The target is a DUF1643 domain-containing protein from Actinomycetes.

Target sequence: MSYPQLLTPEEKLPAQRPLGSAILSDCERYRYLLGREWAVGPTAVFVMLNPSTADALRDDPTIRRCLRYAQDWGCGALMVANLYAWRATEPADLWLADDPVGPENDAHLYAAAAIAAESGGPLVGAWGANARPDRIAAVLALPGMDRLTALAVTKAGQPKHPLYLKADLTPQPWSRPAN

Starting minibinder: MPRARRKFRIRVYFDDDDDDDDDDRAEAFADLYLRALARASEVNSFPDTGRPEDIDYEVEIFRRRR

Predicted complex (target, then binder):
Amino acid sequence: MSYPQLLTPEEKLPAQRPLGSAILSDCERYRYLLGREWAVGPTAVFVMLNPSTADALRDDPTIRRCLRYAQDWGCGALMVANLYAWRATEPADLWLADDPVGPENDAHLYAAAAIAAESGGPLVGAWGANARPDRIAAVLALPGMDRLTALAVTKAGQPKHPLYLKADLTPQPWSRPAN
Amino acid sequence: MPRARRKFRIRVYFDDDDDDDDDDRAEAFADLYLRALARASEVNSFPDTGRPEDIDYEVEIFRRRR
């Protein structure tokens, strides 16, 4: 298989002034989407467990990892969506919320998945081992979620969180384990 | 402001200030995103999403502090 020739610096994707974004509920307890743009090109979308309380201007280690993956895959933008939109630093705190999913989260998940598909970018599951089965099933029933991929899977077959994974992974076909 | 059925905020941030096109870039992002949301109501997959023009939202543009 021939390797696609990486472009020289002057042949890189058309640059775009960097832009950060966030889609928040009015009360700001929910973050439906975190976005980054840096070039004209496909949008990579990651679906994680839940957002942290991290500043939209500063990337935490997880976001930096996703940015590196998206750039290595030839994307010009990144979006991070979540199974649960409730902002919590610790996953255990997520379950203390009355509504960890968020009233608008499914619509925003659809929008992110549609943007990835229309741009030709990957849709990557990355929620780890702590998601509840009923929520996973609900998200997989949304339009466009048959495009979900994974970089790696847990022993139970769930898409792994991207932090600490090998840098050279690429999206692979994934489907929910039959258990 | 009057409350709509659905309300959210679109925040857009820029890292530098060489920035003649900030408003245009932020509007382009919001337009792209709202069009994606409009497809949600067309496929009727979500509770009462309504039409895009019926969705209450705000766009906020932030420039990096110095």
């Amino acid at each position: 298989m021939s390797y696609p020739q990486l472009l020289t610096p002057e042949e890189k994707l058309p640059a775009q002034r960097p832009l950060g974004s966030a889609i928040l509920s009015d009360c700001e307890r929910y973050r439906y989407l975190l976005g980054r743009e840096w070039a004209v090109g496909p949008t990579a979308v990651f679906v994680m467990l839940n957002p942290s309380t991290a500043d939209a201007l500063r990337d935490d280690p997880t976001i930096r990892r996703c940015l590196r993956y998206a750039q290595d895959w030839g994307c010009g933008a990144l979006m991070v969506a979540n199974l649960y939109a409730w902002r919590a630093t610790e996953p255990a705190d997520l379950w203390l919320a009355d509504d960890p999913v968020g009233p608008e989260n499914d619509a925003h998940l659809y929008a992110a998945a549609a943007i990835a598909a229309e741009s030709g970018g990957p849709l990557v599951g990355a929620w780890g081992a702590n998601a509840r089965p009923d929520r996973i099933a609900a998200v997989l029933a949304l339009p466009g979620m048959d495009r979900l991929t994974a970089l790696a899977v847990t022993k139970a077959g769930q898409p792994k969180h991207p932090l600490y994974l090998k840098a050279d992974l690429t999206p692979q076909p994934w489907s929910r384990p039959a258990n | 402001m009057p409350r709509a059925r659905r309300k959210f905020r679109i925040r857009v941030y820029f890292d530098d200030d060489d920035d003649d096109d900030d408003d245009d870039r932020a509007e382009a992002f919001a337009d792209l995103y709202l069009r994606a949301l409009a497809r949600a109501s067309e496929v009727n997959s979500f509770p009462d999403t309504g039409r895009p023009e019926d969705i209450d939202y705000e766009v906020e543009i932030f420039r990096r502090r110095r």

None of these binders has been made or assayed, and every structure and binding effect described here is a prediction.

## Mutant 1

R39→E scores about level with the starting design, which remains the current lead. In the binder's helix, arginine and glutamate both rest against target Y110. Reversing the charge makes little difference, which suggests that this contact uses the hydrocarbon stem common to both side chains.

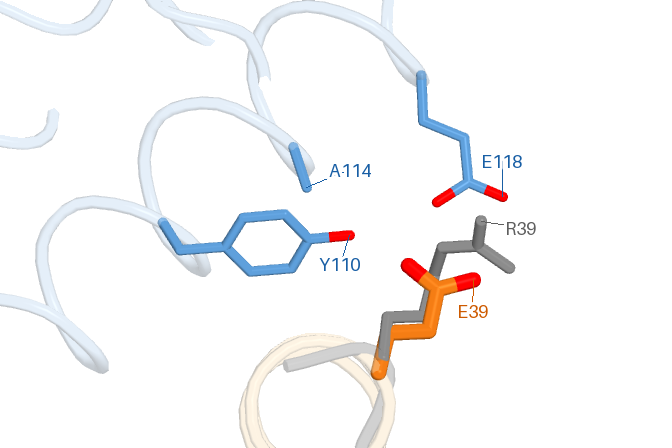
R39→E near target Y110, A114 and E118, with the old side chain gray, the new one orange and target residues blue. In every panel, a dashed line is a polar contact in that particular model; the text follows the consensus of the predictions, so the two can differ.

## Mutant 2

L37→H is predicted to be tolerated, without displacing the current lead. The helix leucine lies against target A107, H108 and A111, and histidine keeps A107 and H108 while losing A111. This position apparently has room for a more polar residue, though nothing is gained by it.

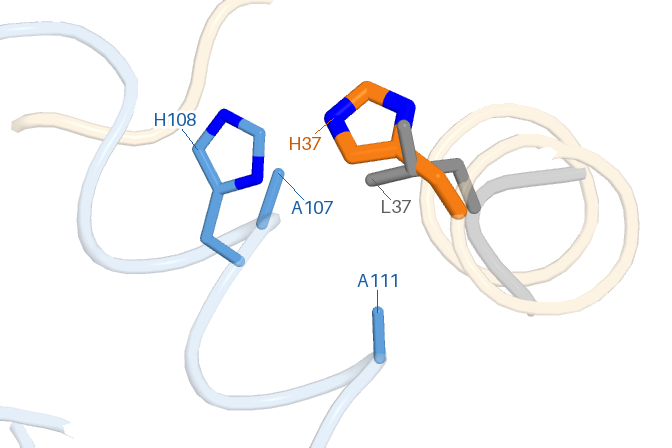
L37→H with target A107, H108 and A111.

## Mutant 3

D19→E leaves the ranking essentially unchanged and is not kept. This binder loop aspartate only grazes target R17, and the longer glutamate finds no lasting partner. Opposite charges may count for little when a loop does not hold them together.

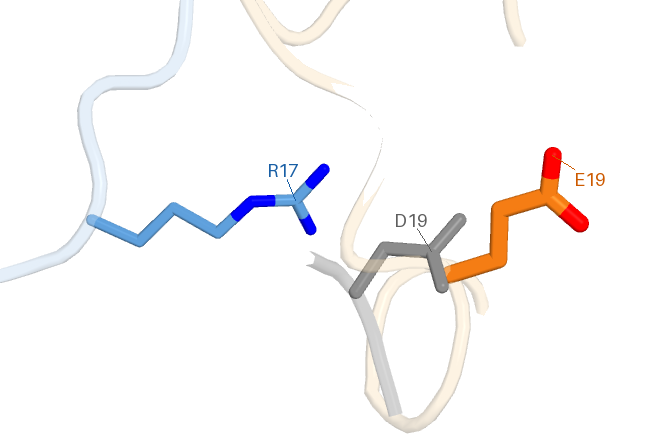
D19→E beside target R17.

## Mutant 4

R9→H + I10→L + F46→E ranks lower than the current lead. Positions 9 and 10 lie in the binder's first strand, which pairs with a target strand through backbone hydrogen bonds. H9 keeps the backbone bond to target L24 and hydrogen-bonds to target D26, but gives up arginine's salt bridges to D26 and E28. L10 meets target I23 just as isoleucine does.

In a binder loop, F46 covers target D106, A107, Y110 and L142, whereas glutamate disengages, as might be expected of an acid facing a largely nonpolar patch bordered by an aspartate. Either the lost salt bridges or the lost ring could explain the drop.

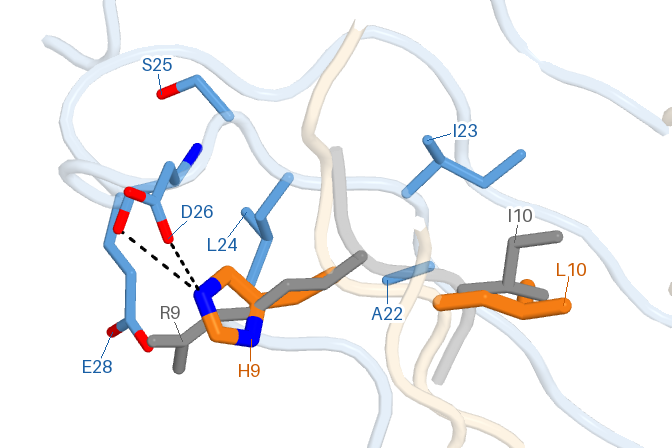
R9→H + I10→L with target A22, I23, L24, S25, D26 and E28.

## Mutant 5

R5→A + F14→W + L37→F underperforms the current lead in silico. Strand position 5 has no persistent contact with either side chain. At the strand's other end, W14 keeps target L19 but loses phenylalanine's contact with target R17. In the helix, F37 reaches the same target residues as leucine. The larger rings may fit less comfortably, but these modest contact changes do not identify a cause.

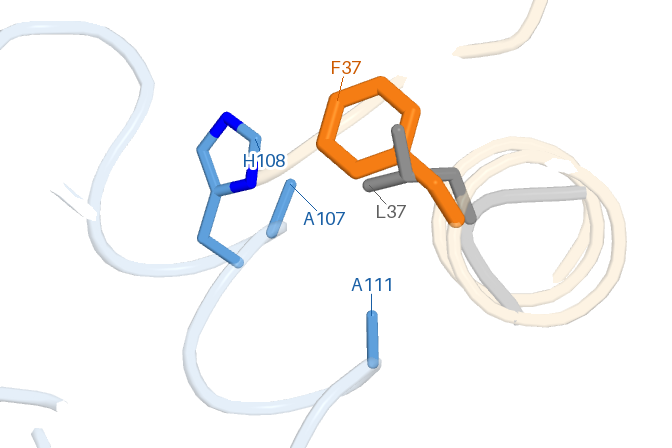
L37→F against target A107, H108 and A111.

## Mutant 6

V12→F is predicted to bind more tightly and becomes the current lead. Valine, in the pairing strand, touches target L19, while phenylalanine reaches target S21. Elsewhere, binder L32 gains a contact with target I115, and binder F14 loses its contact with target R17. A plausible reading is that the ring fills space beside the target strand that valine leaves empty.

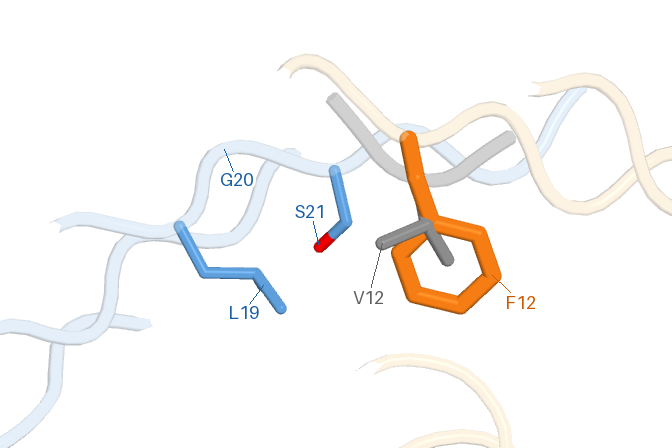
V12→F with target L19, G20 and S21.

## Mutant 7

R6→M + R9→K + R11→K is superior by the score, and all three strand swaps pass into the current lead. R6 only brushes target E104, whereas methionine's flexible, nonpolar chain settles against E104, A107 and H108 on a target helix. The lysines preserve the arginines' backbone bonds to target L24 and A22, along with their salt bridges to target E28, and K9 also leans on target D26.

Nearby, binder K7 gains a salt bridge to target D26 and a backbone hydrogen bond to E104. Better packing with the positive charges at 9 and 11 intact is a reasonable explanation, although no single swap can be credited.

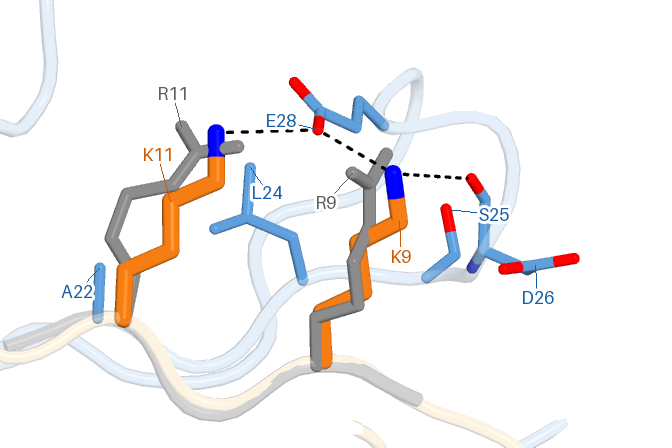
R9→K + R11→K with target A22, L24, S25, D26 and E28.

## Mutant 8

Y13→F makes no clear difference to the score, so tyrosine stays. Both residues bond through their backbone to target G20 and lie against G20 and L57, with phenylalanine also reaching target A56. The tyrosine hydroxyl seems dispensable at this strand position.

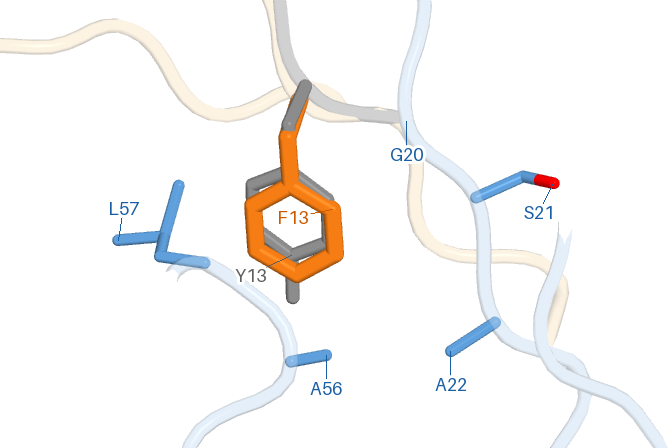
Y13→F with target G20, S21, A22, A56 and L57.

## Mutant 9

I10→L + K11→V + F12→T is predicted to bind far more weakly than the current lead. L10 now only skims target S21, A22 and I23, where isoleucine sits firmly on I23. V11 retains the backbone bond to target A22 and the contact with L24, but cannot form lysine's salt bridge to E28. T12 keeps target L19 and loses S21.

Binder M6 and K7 also lose contacts, so the strand seems to loosen along its length. Shrinking position 12 undoes the added bulk favored in mutant 6, but its share of the loss cannot be separated from the others.

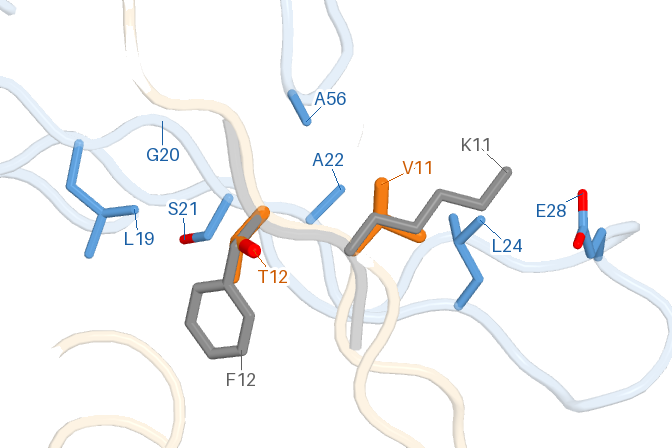
K11→V + F12→T with target L19, G20, S21, A22, L24, E28 and A56.

## Mutant 10

R25→K + Y33→R + L37→M is predicted to be severely damaging. The mutant cannot be placed reliably on the target, so only the contacts of the original helix residues can be described. In the current lead, R25 forms a salt bridge with target E37 and hydrogen-bonds to the backbone of target R17. Y33 nestles among target I23, L33, H108, A111 and I115 and hydrogen-bonds to H108, with binder L37 alongside.

Putting a charged arginine into that mostly nonpolar pocket is a likely source of trouble, though the other swaps may contribute.

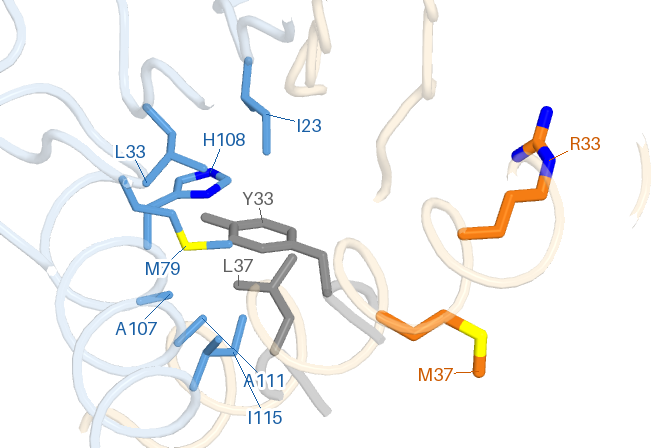
Y33→R + L37→M, overlaid on the earlier design's pose, with target I23, L33, M79, A107, H108, A111 and I115.

## Mutant 11

F29→V + Y33→F + F46→Y is inferior to the current lead by the score. In the helix, V29 loses phenylalanine's contact with target M79 and only grazes target L19 and E37. F33 picks up M79 but loses target L33, H108 and A111, and without a hydroxyl it cannot hydrogen-bond to H108. In the loop, Y46 keeps most of its patch but loses target Y110. Even conservative aromatic swaps can rearrange packing, though the cost here cannot be assigned to one position.

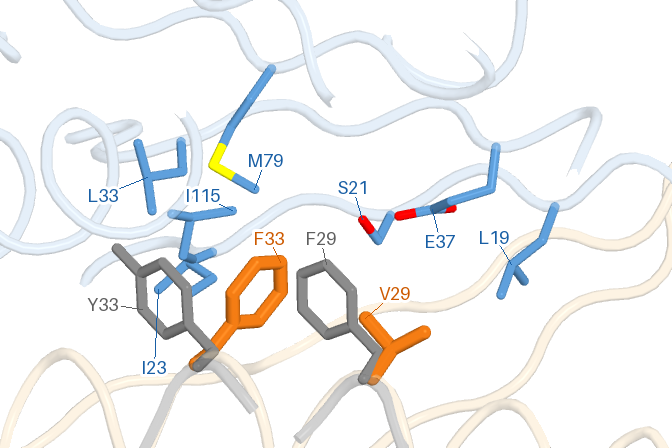
Y33→F + F29→V with target L19, S21, I23, L33, E37, M79 and I115.

## Mutant 12

Y13→S ranks alongside the current lead and is not adopted. Serine gives up the ring's packing against target G20 but keeps the backbone bond to it and still touches target L57. Together with mutant 8, this suggests that position 13 contributes mainly through its backbone.

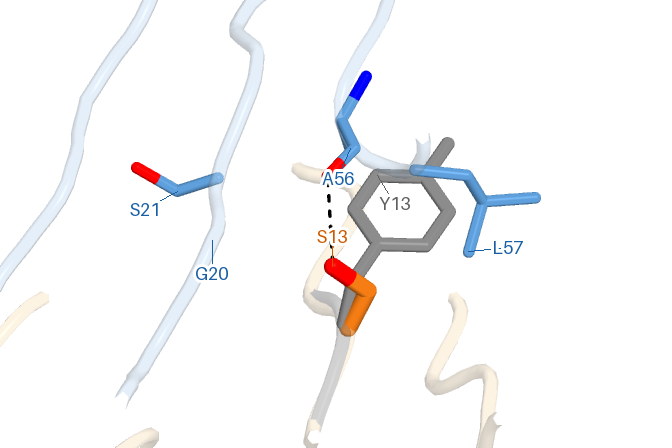
Y13→S with target G20, S21, A56 and L57.

## Mutant 13

F8→S + F29→T + Y33→F ranks far below the current lead. Strand residue F8 lies against target I23 and H108, and serine trades those contacts for a hydrogen bond to target E104. T29 similarly trades target M79 for a hydrogen bond to target E37. F33 stays in the pocket but again lacks the bond to H108, and binder M6 slips off target A107 and H108.

The new hydrogen bonds apparently do not repay the lost packing. Polar groups already bond well to water, so pairing them at an interface often yields less than burying a ring.

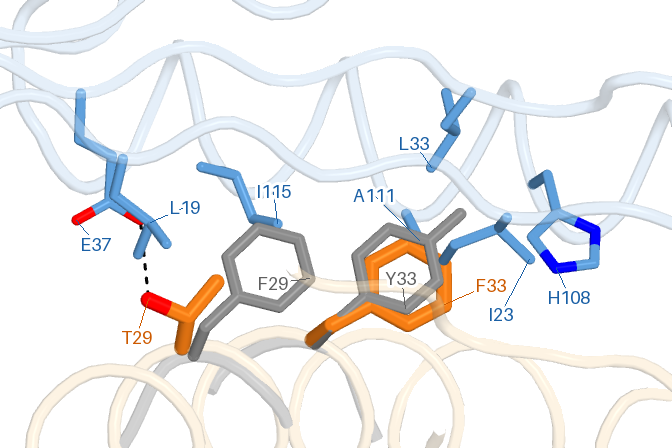
Y33→F + F29→T with target L19, I23, L33, E37, H108, A111 and I115.

## Mutant 14

F29→W is predicted to be tolerated, with no clear advantage, and the current lead stands. Tryptophan keeps target M79 and extends to target S21, I23, L33 and E37. The site evidently accommodates a larger ring, but broader contact does not automatically improve a design.

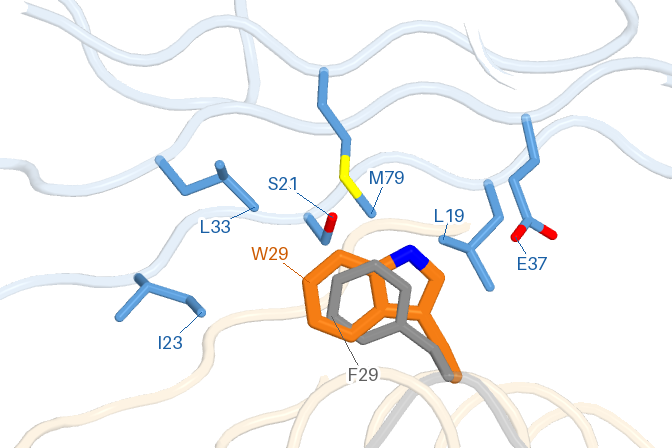
F29→W with target L19, S21, I23, L33, E37 and M79.

## Mutant 15

R39→G outperforms the current lead in silico and replaces it. By this stage the helix arginine forms a salt bridge with target E118. Glycine gives that up and makes only a glancing contact with target Y110, while binder F46 gains target P143.

Removing a long side chain may let the neighboring loop settle closer, which would fit the lack of benefit from glutamate in mutant 1. The contacts explain this gain only weakly, especially since glycine usually destabilizes a helix.

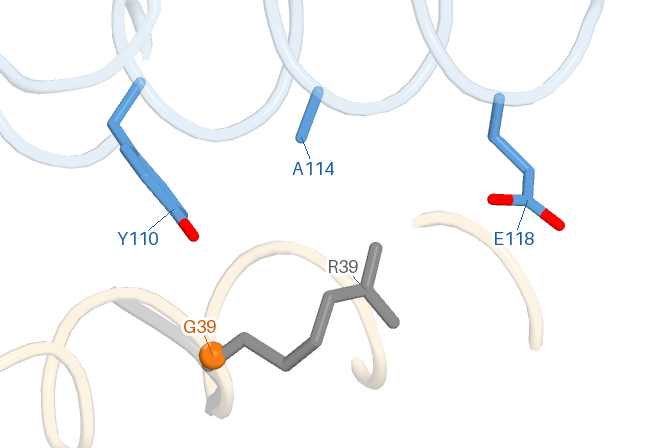
R39→G near target Y110, A114 and E118.

## Mutant 16

D19→E, now made on the updated lead, is again neutral by the score and is left behind. Aspartate here rests against target R17, and glutamate touches it more lightly. As before, lengthening this loop acid produces no salt bridge.

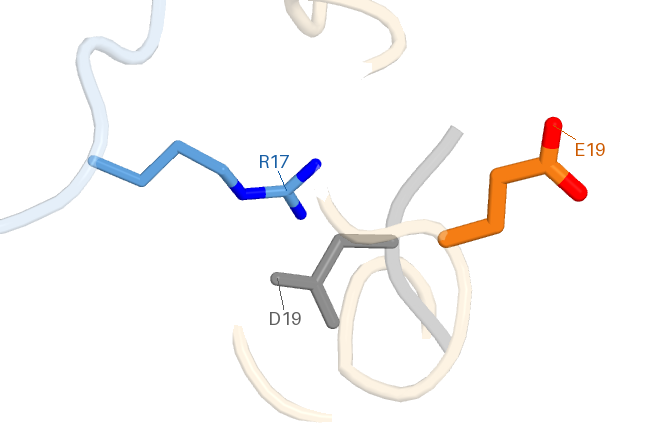
D19→E next to target R17.

## Mutant 17

K7→R + Y13→V + V43→K is predicted to bind more weakly than the current lead. R7 reproduces lysine's contacts, including the salt bridge to target D26. V13 loses target A56 but keeps L57 and the backbone bond to G20. The clearest change is in the binder loop, where valine lies against target Y110 and P143 and lysine makes no lasting contact.

Binder F46 and P47 also lose target P143 and L142, respectively. Since position 13 accepts other swaps, a charge disturbing this nonpolar loop contact is the likeliest cause, though it is not tested alone.

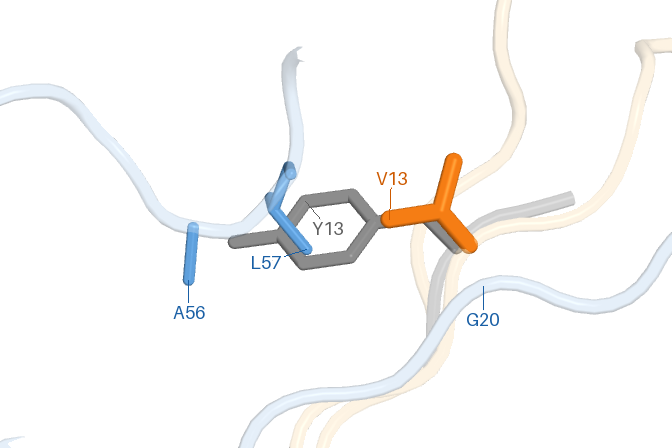
Y13→V with target G20, A56 and L57.

## Mutant 18

F8→L + K11→R + R25→K underperforms in silico, leaving the current lead in place. L8 keeps target I23 and H108 and adds target Y32, although neighboring binder M6 and K7 lose contacts. R11 matches lysine's interactions.

K25 loses both the salt bridge to target E37 and the hydrogen bond to the backbone of target R17. Arginine's broad guanidinium group can serve two partners at once, which lysine may be unable to match here. The smaller side chain at position 8 could also contribute.

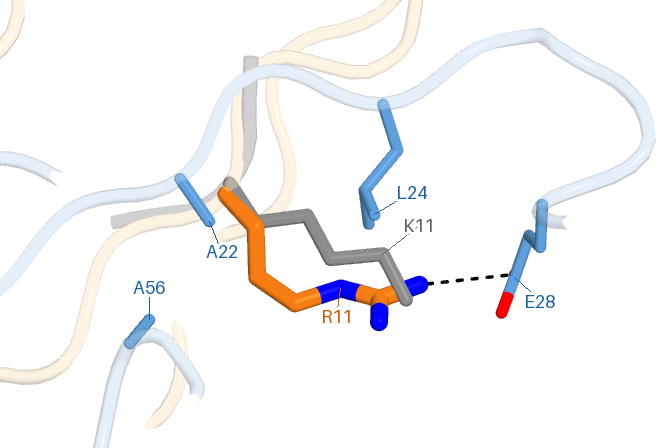
K11→R with target A22, L24, E28 and A56.

## The final design

The best design is mutant 15, which carries R6→M + R9→K + R11→K + V12→F + R39→G. It ranks far above the starting design, and its interface is modelled with confidence.

Final sequence: MPRARMKFKIKFYFDDDDDDDDDDRAEAFADLYLRALAGASEVNSFPDTGRPEDIDYEVEIFRRRR

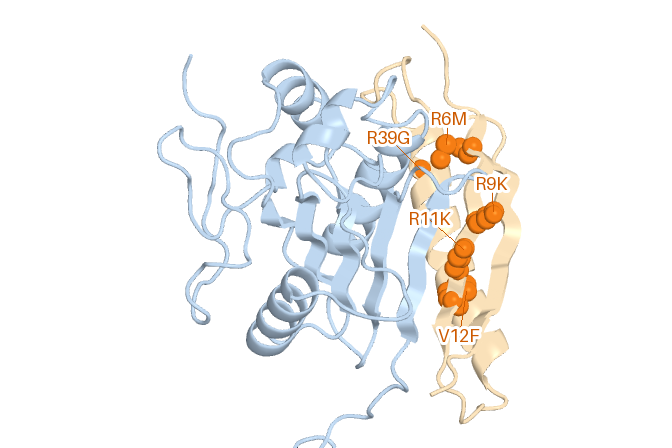
The final complex, with the target pale blue, the binder pale orange and side chains that differ from the start shown as orange spheres.

## What the target wants

The predictions favor a binder strand whose backbone at positions 9, 11 and 13 pairs with target L24, A22 and G20. Along it, they favor positive side chains at 7, 9 and 11 facing target D26 and E28, methionine at 6, and phenylalanine at 8 and 12.

In the binder helix, the preferred pattern is arginine at 25 for target E37 and the R17 backbone, a large aromatic at 29 over target M79, and tyrosine at 33 in the pocket beside target H108. Glycine is favored at 39, for uncertain reasons. Beyond the helix, nonpolar V43 and F46 cover the patch around target Y110, L142 and P143. Binder positions 13 and 19 look permissive, and 37 accepts histidine.

The models argue against charges at binder positions 33, 43 and 46, small replacements for the rings at 8, 12 and 29, and loss of the salt bridges at 9, 11 and 25. These warnings rest largely on combined swaps, so they are firmer as a pattern than for any single residue.